# Mutational analysis of a minibinder against a glycoside hydrolase family 5 protein

The target was a glycoside hydrolase family 5 domain-containing protein from Chloroflexota.

Target sequence: MPADKFVRGMYAAGGAPYFDAMGVNAPGYFNPPEKSPDETEKDPQLKARWVTFRHVEDIRKIMIENGDADKQIAILEMGWTTDQVNPTYSWYAVTEEQQAEYLVRAYQWAKQNWQPWIGLMSSIYIAEYSWSEKDEQYWYAITRPSFPEPDLRPAYHALKNMPK

Starting binder sequence: SFLTPEEEAELSAIMDELIAELEENGTKNAEEMIKKYYGKLDTDDEDVKALLLIMLRQTVKKFREAEEAAQ

The two are predicted to dock like this:
């Protein structure tokens, strides 16, 4: 179920009093972080608003419509996968270079456009030793599991070197 | 989550079959493959049907791009 459909259903069921912040997932799929839901909805190959990082902006509009303009959004998971192996995910996999670039630009977009309603953006993964190519998180992580130290992906360096 | 575990398994199996056919035959019959594999989905859920169609189209697009790069 797309996130906007879920959130509208939650408000229709009287969910507003039960949360102080809206928790959402914001995967970027194969689109750059600045791609709008209007653009993906109009694309004849997609015809969907949810295939973009900026679908979070649709959730914000729903919150305002339901009187929750004073509540923040917390992004619980976000990013771009590099998984070329698992068919469930490979259709929207990006290169490691794109993952690095898109993550930096996503944080820049949020800083420039989503204040003051954006709260936590919690989705940078450091690889765990137990992760393998069969785990979804393996391909979102900015490091690879290795011993004694994790290998660093391009995204690690790009995020470390972001302007402060 | 967008999908139940059962829906995820069904879509993954459909995509495995599509990818195997693309690897064997290339993309020249891609529109027929999209119709064939879309028809294997057994659900009335319009959101799952829309997702599968995107998955099929984007996977074919990736294979076409790889074929063009190999020219």
């Amino acid at each position: 179920m797309p996130a906007d459909k879920f959130v509208r259903g939650m408000y229709a069921a009287g969910g507003a009093p039960y949360f102080d912040a809206m928790g959402v997932n914001a995967p970027g799929y194969f689109n750059p972080p600045e791609k709008s839901p209007d653009e993906t909805e109009k694309d004849p190959q997609l015809k969907a608003r949810w295939v973009t990082f900026r679908h979070v902006e649709d959730i914000r509009k729903i919150m305002i419509e339901n009187g929750d303009a004073d509540k923040q959004i917390a992004i619980l998971e976000m990013g771009w996968t590099t998984d070329q192996v698992n068919p469930t995910y490979s259709w929207y996999a990006v290169t490691e270079e794109q993952q690095a670039e898109y993550l930096v630009r996503a944080y820049q977009w949020a800083k420039q456009n989503w204040q003051p309603w954006i709260g936590l953006m919690s989705s940078i993964y450091i690889a765990e030793y137990s992760w393998s190519e069969k785990d979804e998180q393996y391909w979102y992580a900015i490091t690879r599991p290795s011993f004694p130290e994790p290998d660093l992906r391009p995204a690690y360096h790009a995020l470390k070197n972001m302007p402060k | 989550s967008f999908l139940t575990p059962e829906e995820e398994a069904e879509l993954s199996a459909i995509m495995d079959e599509l990818i195997a056919e693309l690897e064997e035959n290339g993309t020249k019959n891609a529109e027929e493959m999209i119709k064939k594999y879309y028809g294997k989905l057994d659900t009335d859920d319009e959101d799952v049907k829309a997702l599968l169609l995107i998955m099929l189209r984007q996977t074919v697009k990736k294979f076409r791009e790889a074929e063009e790069a190999a020219q």

Every structure described here was predicted, and every binding outcome was computed from those structures rather than measured.

## 1. Candidate F2P

Binder loop residue F2 lay against target M1, P2 and W50 and shared a backbone hydrogen bond with M1. In the model, F2P appeared to leave the binder worse at binding the target. The proline made no lasting contact, although binder S1 took over the backbone bond. Loss of the aromatic packing was the likely cost, and the starting design remained the incumbent, or best design so far.

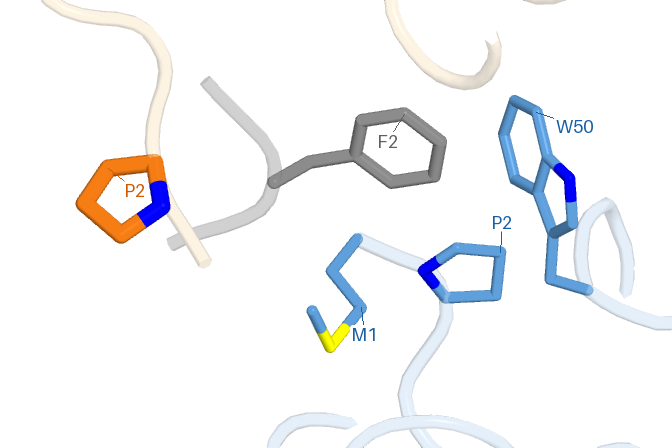
F2P is shown with the old side chain in gray, the new one in orange, and target M1, P2 and W50 in blue. Each close-up shows one of several predicted models, with close polar atoms joined by dashes; the text counts only contacts that most of the models share.

## 2. Candidate Q58F

Q58F replaced a glutamine in binder helix 3 that rested on target F30 and W91. The predicted hold on the target was neither appreciably tighter nor looser. The phenylalanine kept those contacts and reached target Q45 and L46. Binder K62 gained a hydrogen bond to target Q84, but binder R57 and K62 lost theirs to the target backbone at P44 and A93, respectively. Gains and losses may have cancelled, and the mutation was not kept.

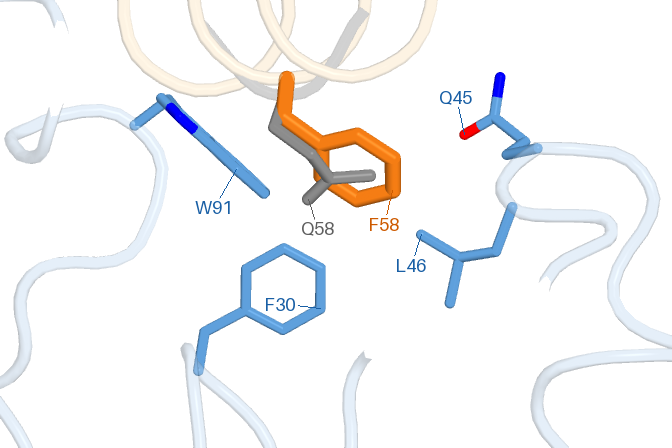
Q58F is shown with target F30, Q45, L46 and W91.

## 3. Candidate L51I

L51, in binder helix 3, touched both target W50 and W91. L51I was predicted to be unfavorable for binding. The isoleucine reached only W50, and binder E8 lost its hydrogen bond to target Y89. Branching closer to the backbone probably kept the side chain from spanning the tryptophans. The incumbent stood.

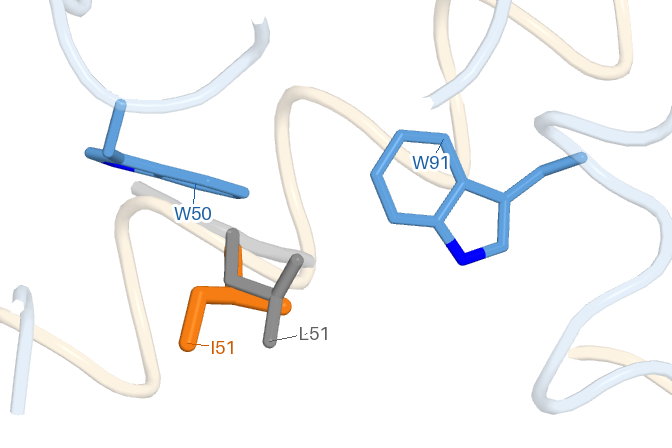
L51I is shown with target W50 and W91.

## 4. Candidate L51A/M55I

In binder helix 3, L51 contacted target W50 and W91, while M55 contacted W91. Under L51A/M55I, the computed affinity moved downward. I55 still met W91, but A51 retained only W50, and binder K62 traded its hydrogen bond to target A93 for one to Q84. Shorter reach at position 51 again offered an explanation, although the mutations were not separated. Neither was kept.

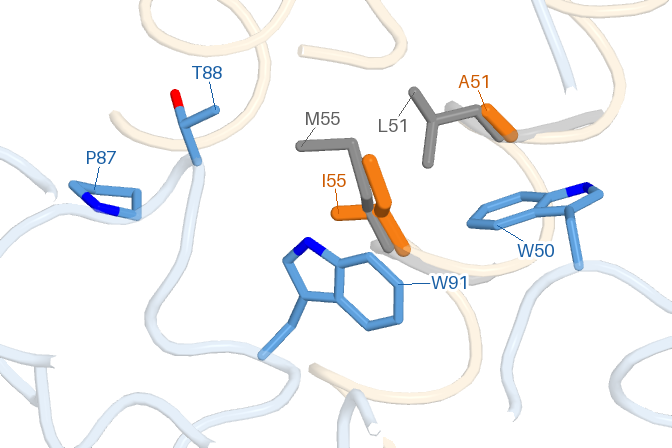
L51A/M55I is shown with target W50, P87, T88 and W91.

## 5. Candidate S12A/I54T

S12 in binder helix 1 only grazed target P87 and T88, whereas I54 in helix 3 sat against target L46, W50 and W91. S12A/I54T in the binder greatly weakened predicted binding and was discarded. A12 stayed peripheral, and T54 kept only W91. A small polar residue on this hydrophobic patch was the more plausible cause, though neither mutation was tested alone.

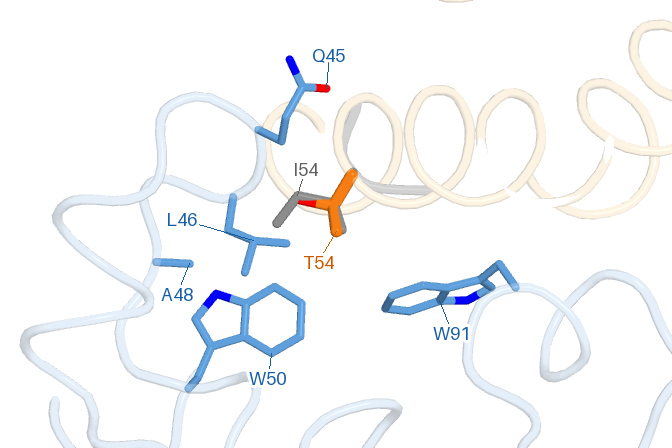
I54T is shown with target Q45, L46, A48, W50 and W91.

## 6. Candidate I54M

I54M put a longer side chain at the binder position facing target L46, W50 and W91. The model's estimate was that it weakened binding, so the incumbent stood. Methionine kept these partners and added target V51, while binder K62 switched its hydrogen bond from target A93 to Q84. The contacts did not clearly explain the decline; flexible methionine may have fitted less snugly than isoleucine.

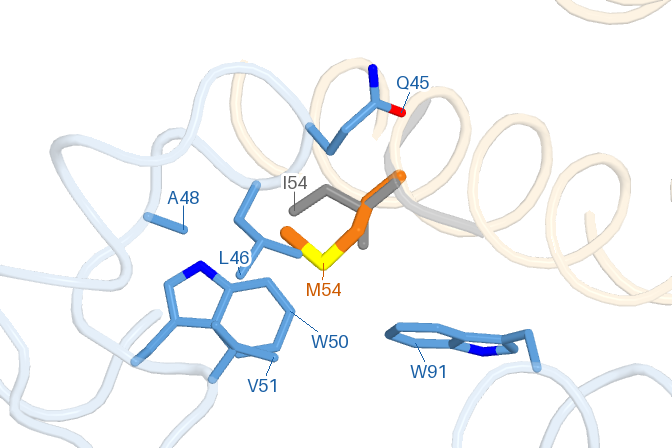
I54M is shown with target Q45, L46, A48, W50, V51 and W91.

## 7. Candidate D47A

D47, in binder helix 3, touched target P2 and formed a salt bridge with target K5. In the model, D47A appeared to leave the binder far worse at binding. Alanine still met P2 but could not pair with the lysine, suggesting that the charge interaction mattered greatly. The mutation was dropped.

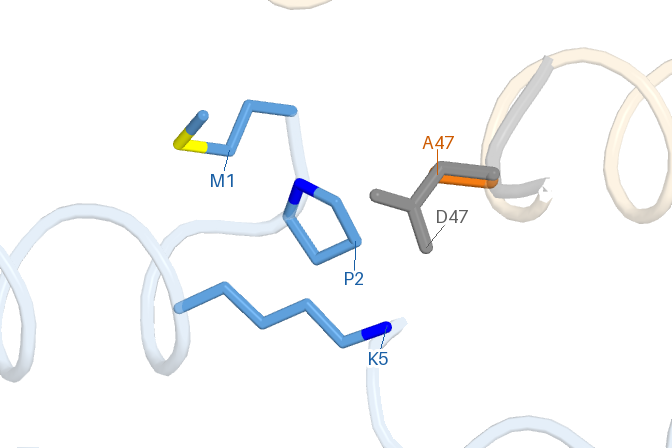
D47A is shown with target M1, P2 and K5.

## 8. Candidate D47S

D47S exchanged the binder aspartate beside target P2 and K5 for a small, neutral, polar residue. The predicted effect was a looser hold on the target. Serine only brushed these residues, and its hydroxyl apparently could not substitute for the carboxylate. The incumbent kept D47.

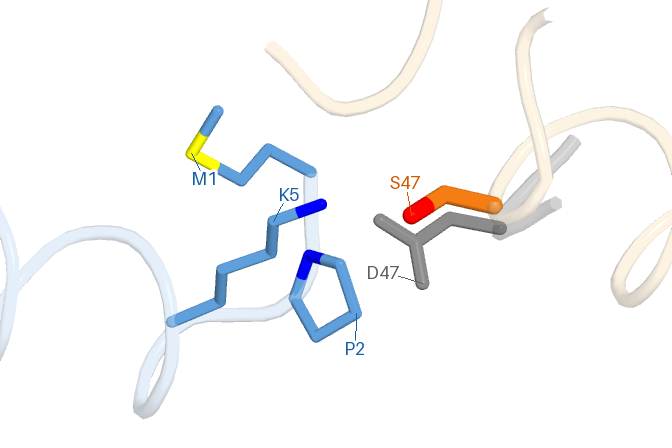
D47S is shown with target M1, P2 and K5.

## 9. Candidate I19N

I19, in binder helix 1, had only marginal contact with target P87 and S90. I19N was computed to be favorable for binding and became the incumbent. The asparagine settled against P87, binder S12 gained a hydrogen bond to target T88, and binder K62 came to rest on target W91, while binder E8 lost its packing against T88. These scattered changes suggested that the binder had seated better along this target loop.

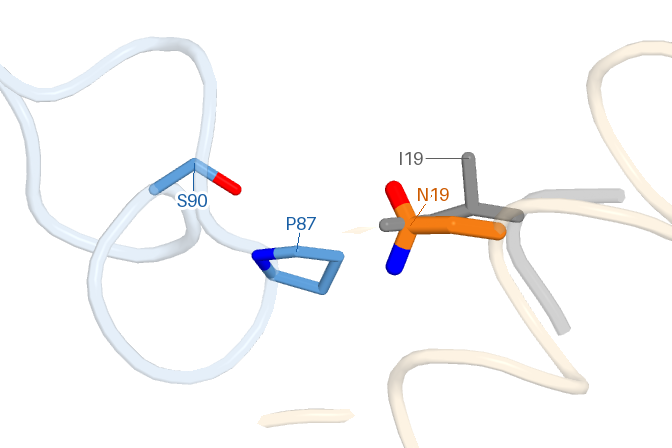
I19N is shown with target P87 and S90.

## 10. Candidate F2W

F2W, made on the I19N incumbent, enlarged the binder ring that contacted target M1, P2 and W50. Under this mutation, the predicted affinity hardly moved. Tryptophan reproduced the packing and the backbone hydrogen bond to M1, so either aromatic residue seemed to suffice. F2 was retained.

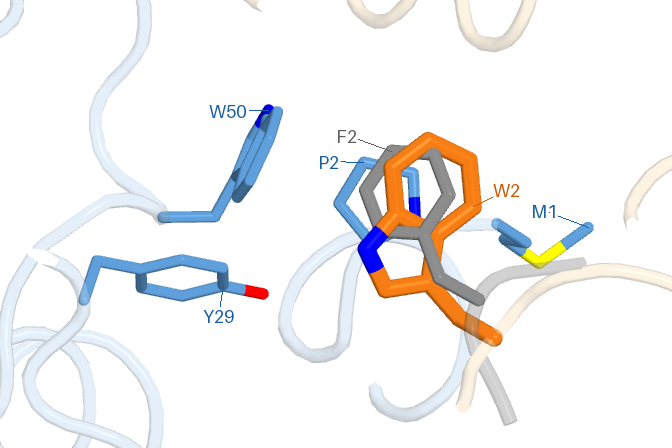
F2W is shown with target M1, P2, Y29 and W50.

## 11. Candidate L51H/Q58N

Binder L51 lay against target W50 and W91, and binder Q58 against target F30 and W91. Together, L51H/Q58N strengthened modelled binding, and both joined I19N in the incumbent. H51 still spanned the tryptophans, unlike isoleucine or alanine. N58 kept F30 and formed a hydrogen bond to the W91 backbone. Binder I54 also gained contact with F30, whereas binder E8 lost its bond to target Y89 and binder K62 its packing on W91. The shorter amide at position 58 may have been better placed to meet the target backbone, but neither mutation could be credited alone.

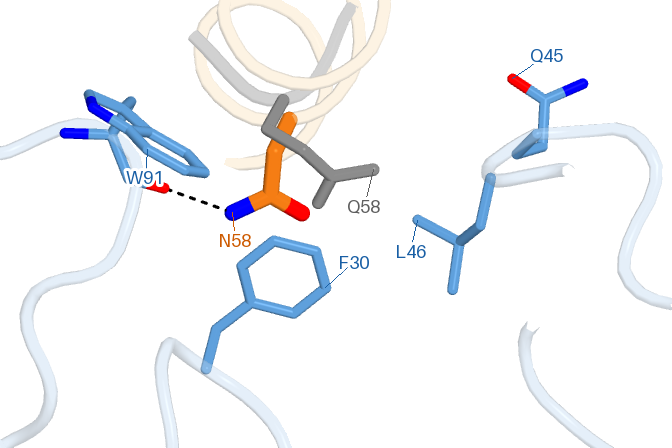
Q58N is shown with target F30, Q45, L46 and W91.

## 12. Candidate D47M/R57Q

Binder D47 touched target P2 and paired with K5, while R57 in binder helix 3 hydrogen-bonded to the target P44 backbone and leaned on Q45. In the model, D47M/R57Q appeared to leave the binder much worse at binding, and it was discarded. Neither new residue could be placed reliably, so their contacts were unknown. Removing the salt bridge probably contributed, as with D47A, but the share due to R57Q was unresolved.

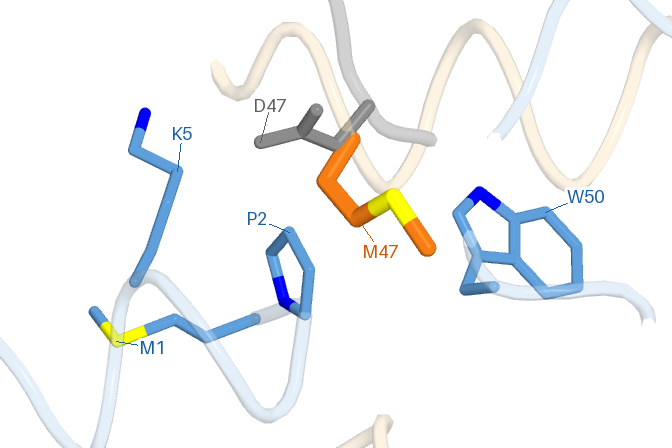
D47M is shown with target M1, P2, K5 and W50.

## 13. Candidate I54V

I54V shortened a binder side chain that now contacted target F30, L46, W50 and W91. The computed hold on the target became looser. Valine lost W91 while keeping the others, which implied that a branched hydrophobic residue also needed enough length to cover this patch. I54 stayed.

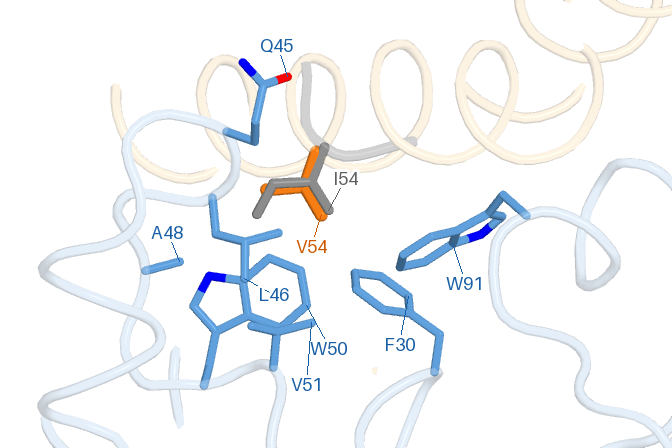
I54V is shown with target residues including F30, L46, W50 and W91.

## 14. Candidate D16E/I54V

D16 in binder helix 1 skimmed target P87, and binder I54 contacted target F30, L46, W50 and W91. D16E/I54V was unfavorable for predicted binding and was not adopted. E16 lay against P87, but V54 again missed W91. Because I54V alone had also fared worse, the valine probably accounted for the decline.

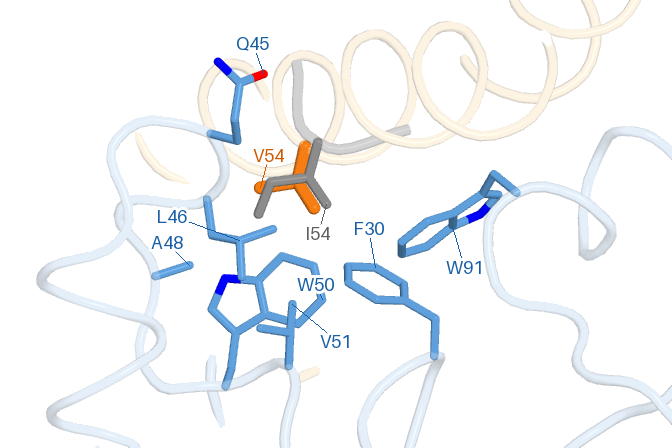
The I54V mutation of this pair is shown with target residues including F30, L46, W50 and W91.

## 15. Candidate D16E

D16E alone lengthened the acidic binder residue at the edge of target P87. Under this mutation, the modelled affinity stayed about level, and the incumbent was unchanged. Glutamate made fuller contact with P87, but a flexible, charged side chain presumably gained little from lying against proline.

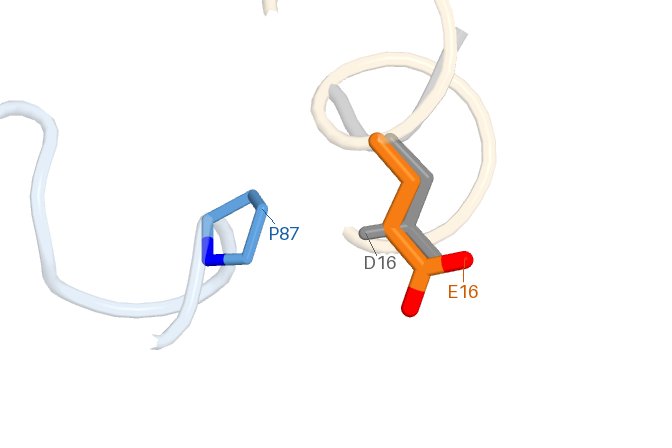
D16E is shown with target P87.

## 16. Candidate N58S/K62F

Binder N58 touched target F30 and hydrogen-bonded to the W91 backbone. K62, also in binder helix 3, hydrogen-bonded to target Q84 and the backbone of S90 and A93. N58S/K62F in the binder weakened predicted binding and was set aside. S58 merely rested on W91, and F62 found no stable partner. Binder H51 also lost target W91, and binder I54 lost target F30. The missing hydrogen bonds may have supported that neighboring packing, though the mutations were not tested separately.

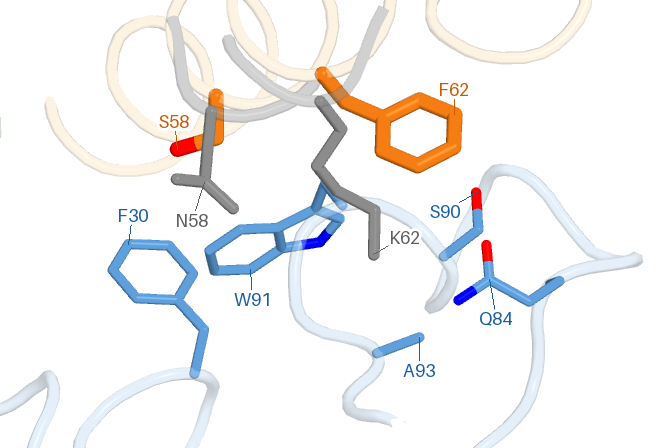
N58S/K62F is shown with target F30, Q84, S90, W91 and A93.

## 17. Candidate E8K/D47N

E8 in binder helix 1 now made only glancing contact with target T88 and Y89, while binder D47 touched target P2 and formed the salt bridge with K5. The prediction was that E8K/D47N weakened binding, so neither mutation was kept. Binder K8 lay against T88 and Y89, hydrogen-bonded to Y89 and formed a salt bridge with target E136. N47 kept P2 but held K5 by only a hydrogen bond. Losing the charge at position 47 probably outweighed the new contacts, although the effect of E8K alone was unknown.

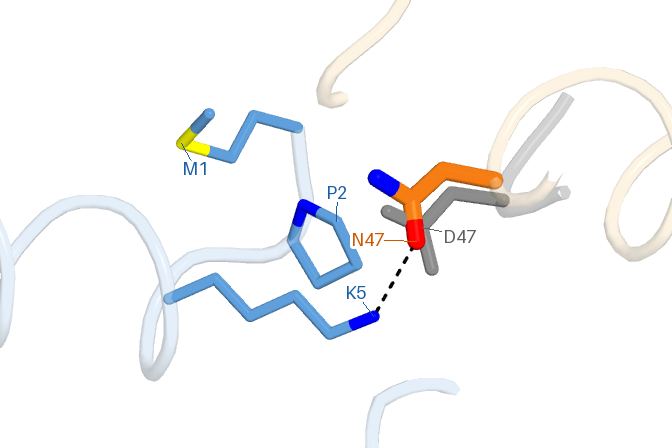
D47N is shown with target M1, P2 and K5.

## 18. Candidate M55R/K62N

Binder M55 rested on target W91, and binder K62 hydrogen-bonded to target Q84, S90 and A93. In the model, M55R/K62N appeared to leave the binder worse at binding, and the incumbent stood. R55 kept W91 and added a hydrogen bond to the target P87 backbone, but N62 only grazed W91. Binder S12 lost its bond and packing with target T88, and binder M15 lost contact with P87. Asparagine was probably too short to replace lysine, and arginine may have displaced helix 1; the effects could not be separated.

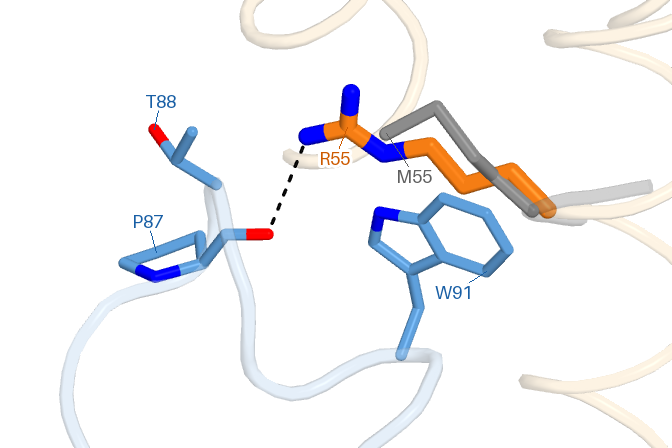
M55R is shown with target P87, T88 and W91.

## Final design

The best design carried I19N/L51H/Q58N. It was predicted to bind far better than the starting design, and its interface was modelled with confidence.

Final binder sequence: SFLTPEEEAELSAIMDELNAELEENGTKNAEEMIKKYYGKLDTDDEDVKAHLLIMLRNTVKKFREAEEAAQ

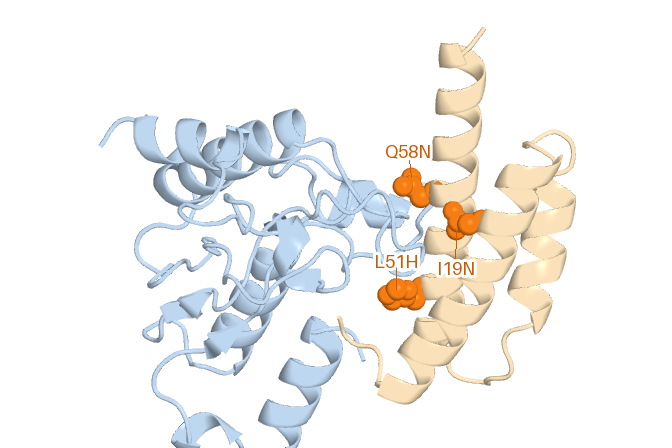
The final complex is shown with the target in pale blue, the binder in pale orange, and the side chains that differ from the start as orange spheres.

## What the predictions favored

The target site consisted mostly of loops, and binder helix 3 carried most of the interface. The predictions favored side chains that spanned the hydrophobic patch of target F30, L46, W50 and W91. Isoleucine suited binder position 54 better than valine or methionine. Position 51 did best with residues reaching both tryptophans, as leucine and histidine did, and M55 added packing on W91. The best combination paired H51 with N58, whose short amide bonded to the target backbone.

Around this patch, the predictions favored aspartate at binder position 47, opposite target K5, and an aromatic residue at position 2, against target M1, P2 and W50. The long, basic binder residues R57 and K62 supplied hydrogen bonds to the target backbone, although each was only replaced alongside another mutation. In binder helix 1, asparagine was preferred to isoleucine at position 19 and joined S12 and M15 against target P87 and T88.

The predictions argued against removing the charge at binder position 47, placing proline at position 2, shrinking position 54, or giving up the reach of position 51 to target W91. Added contacts alone were a poor guide, since Q58F, I54M and D16E each gained some without improving predicted binding.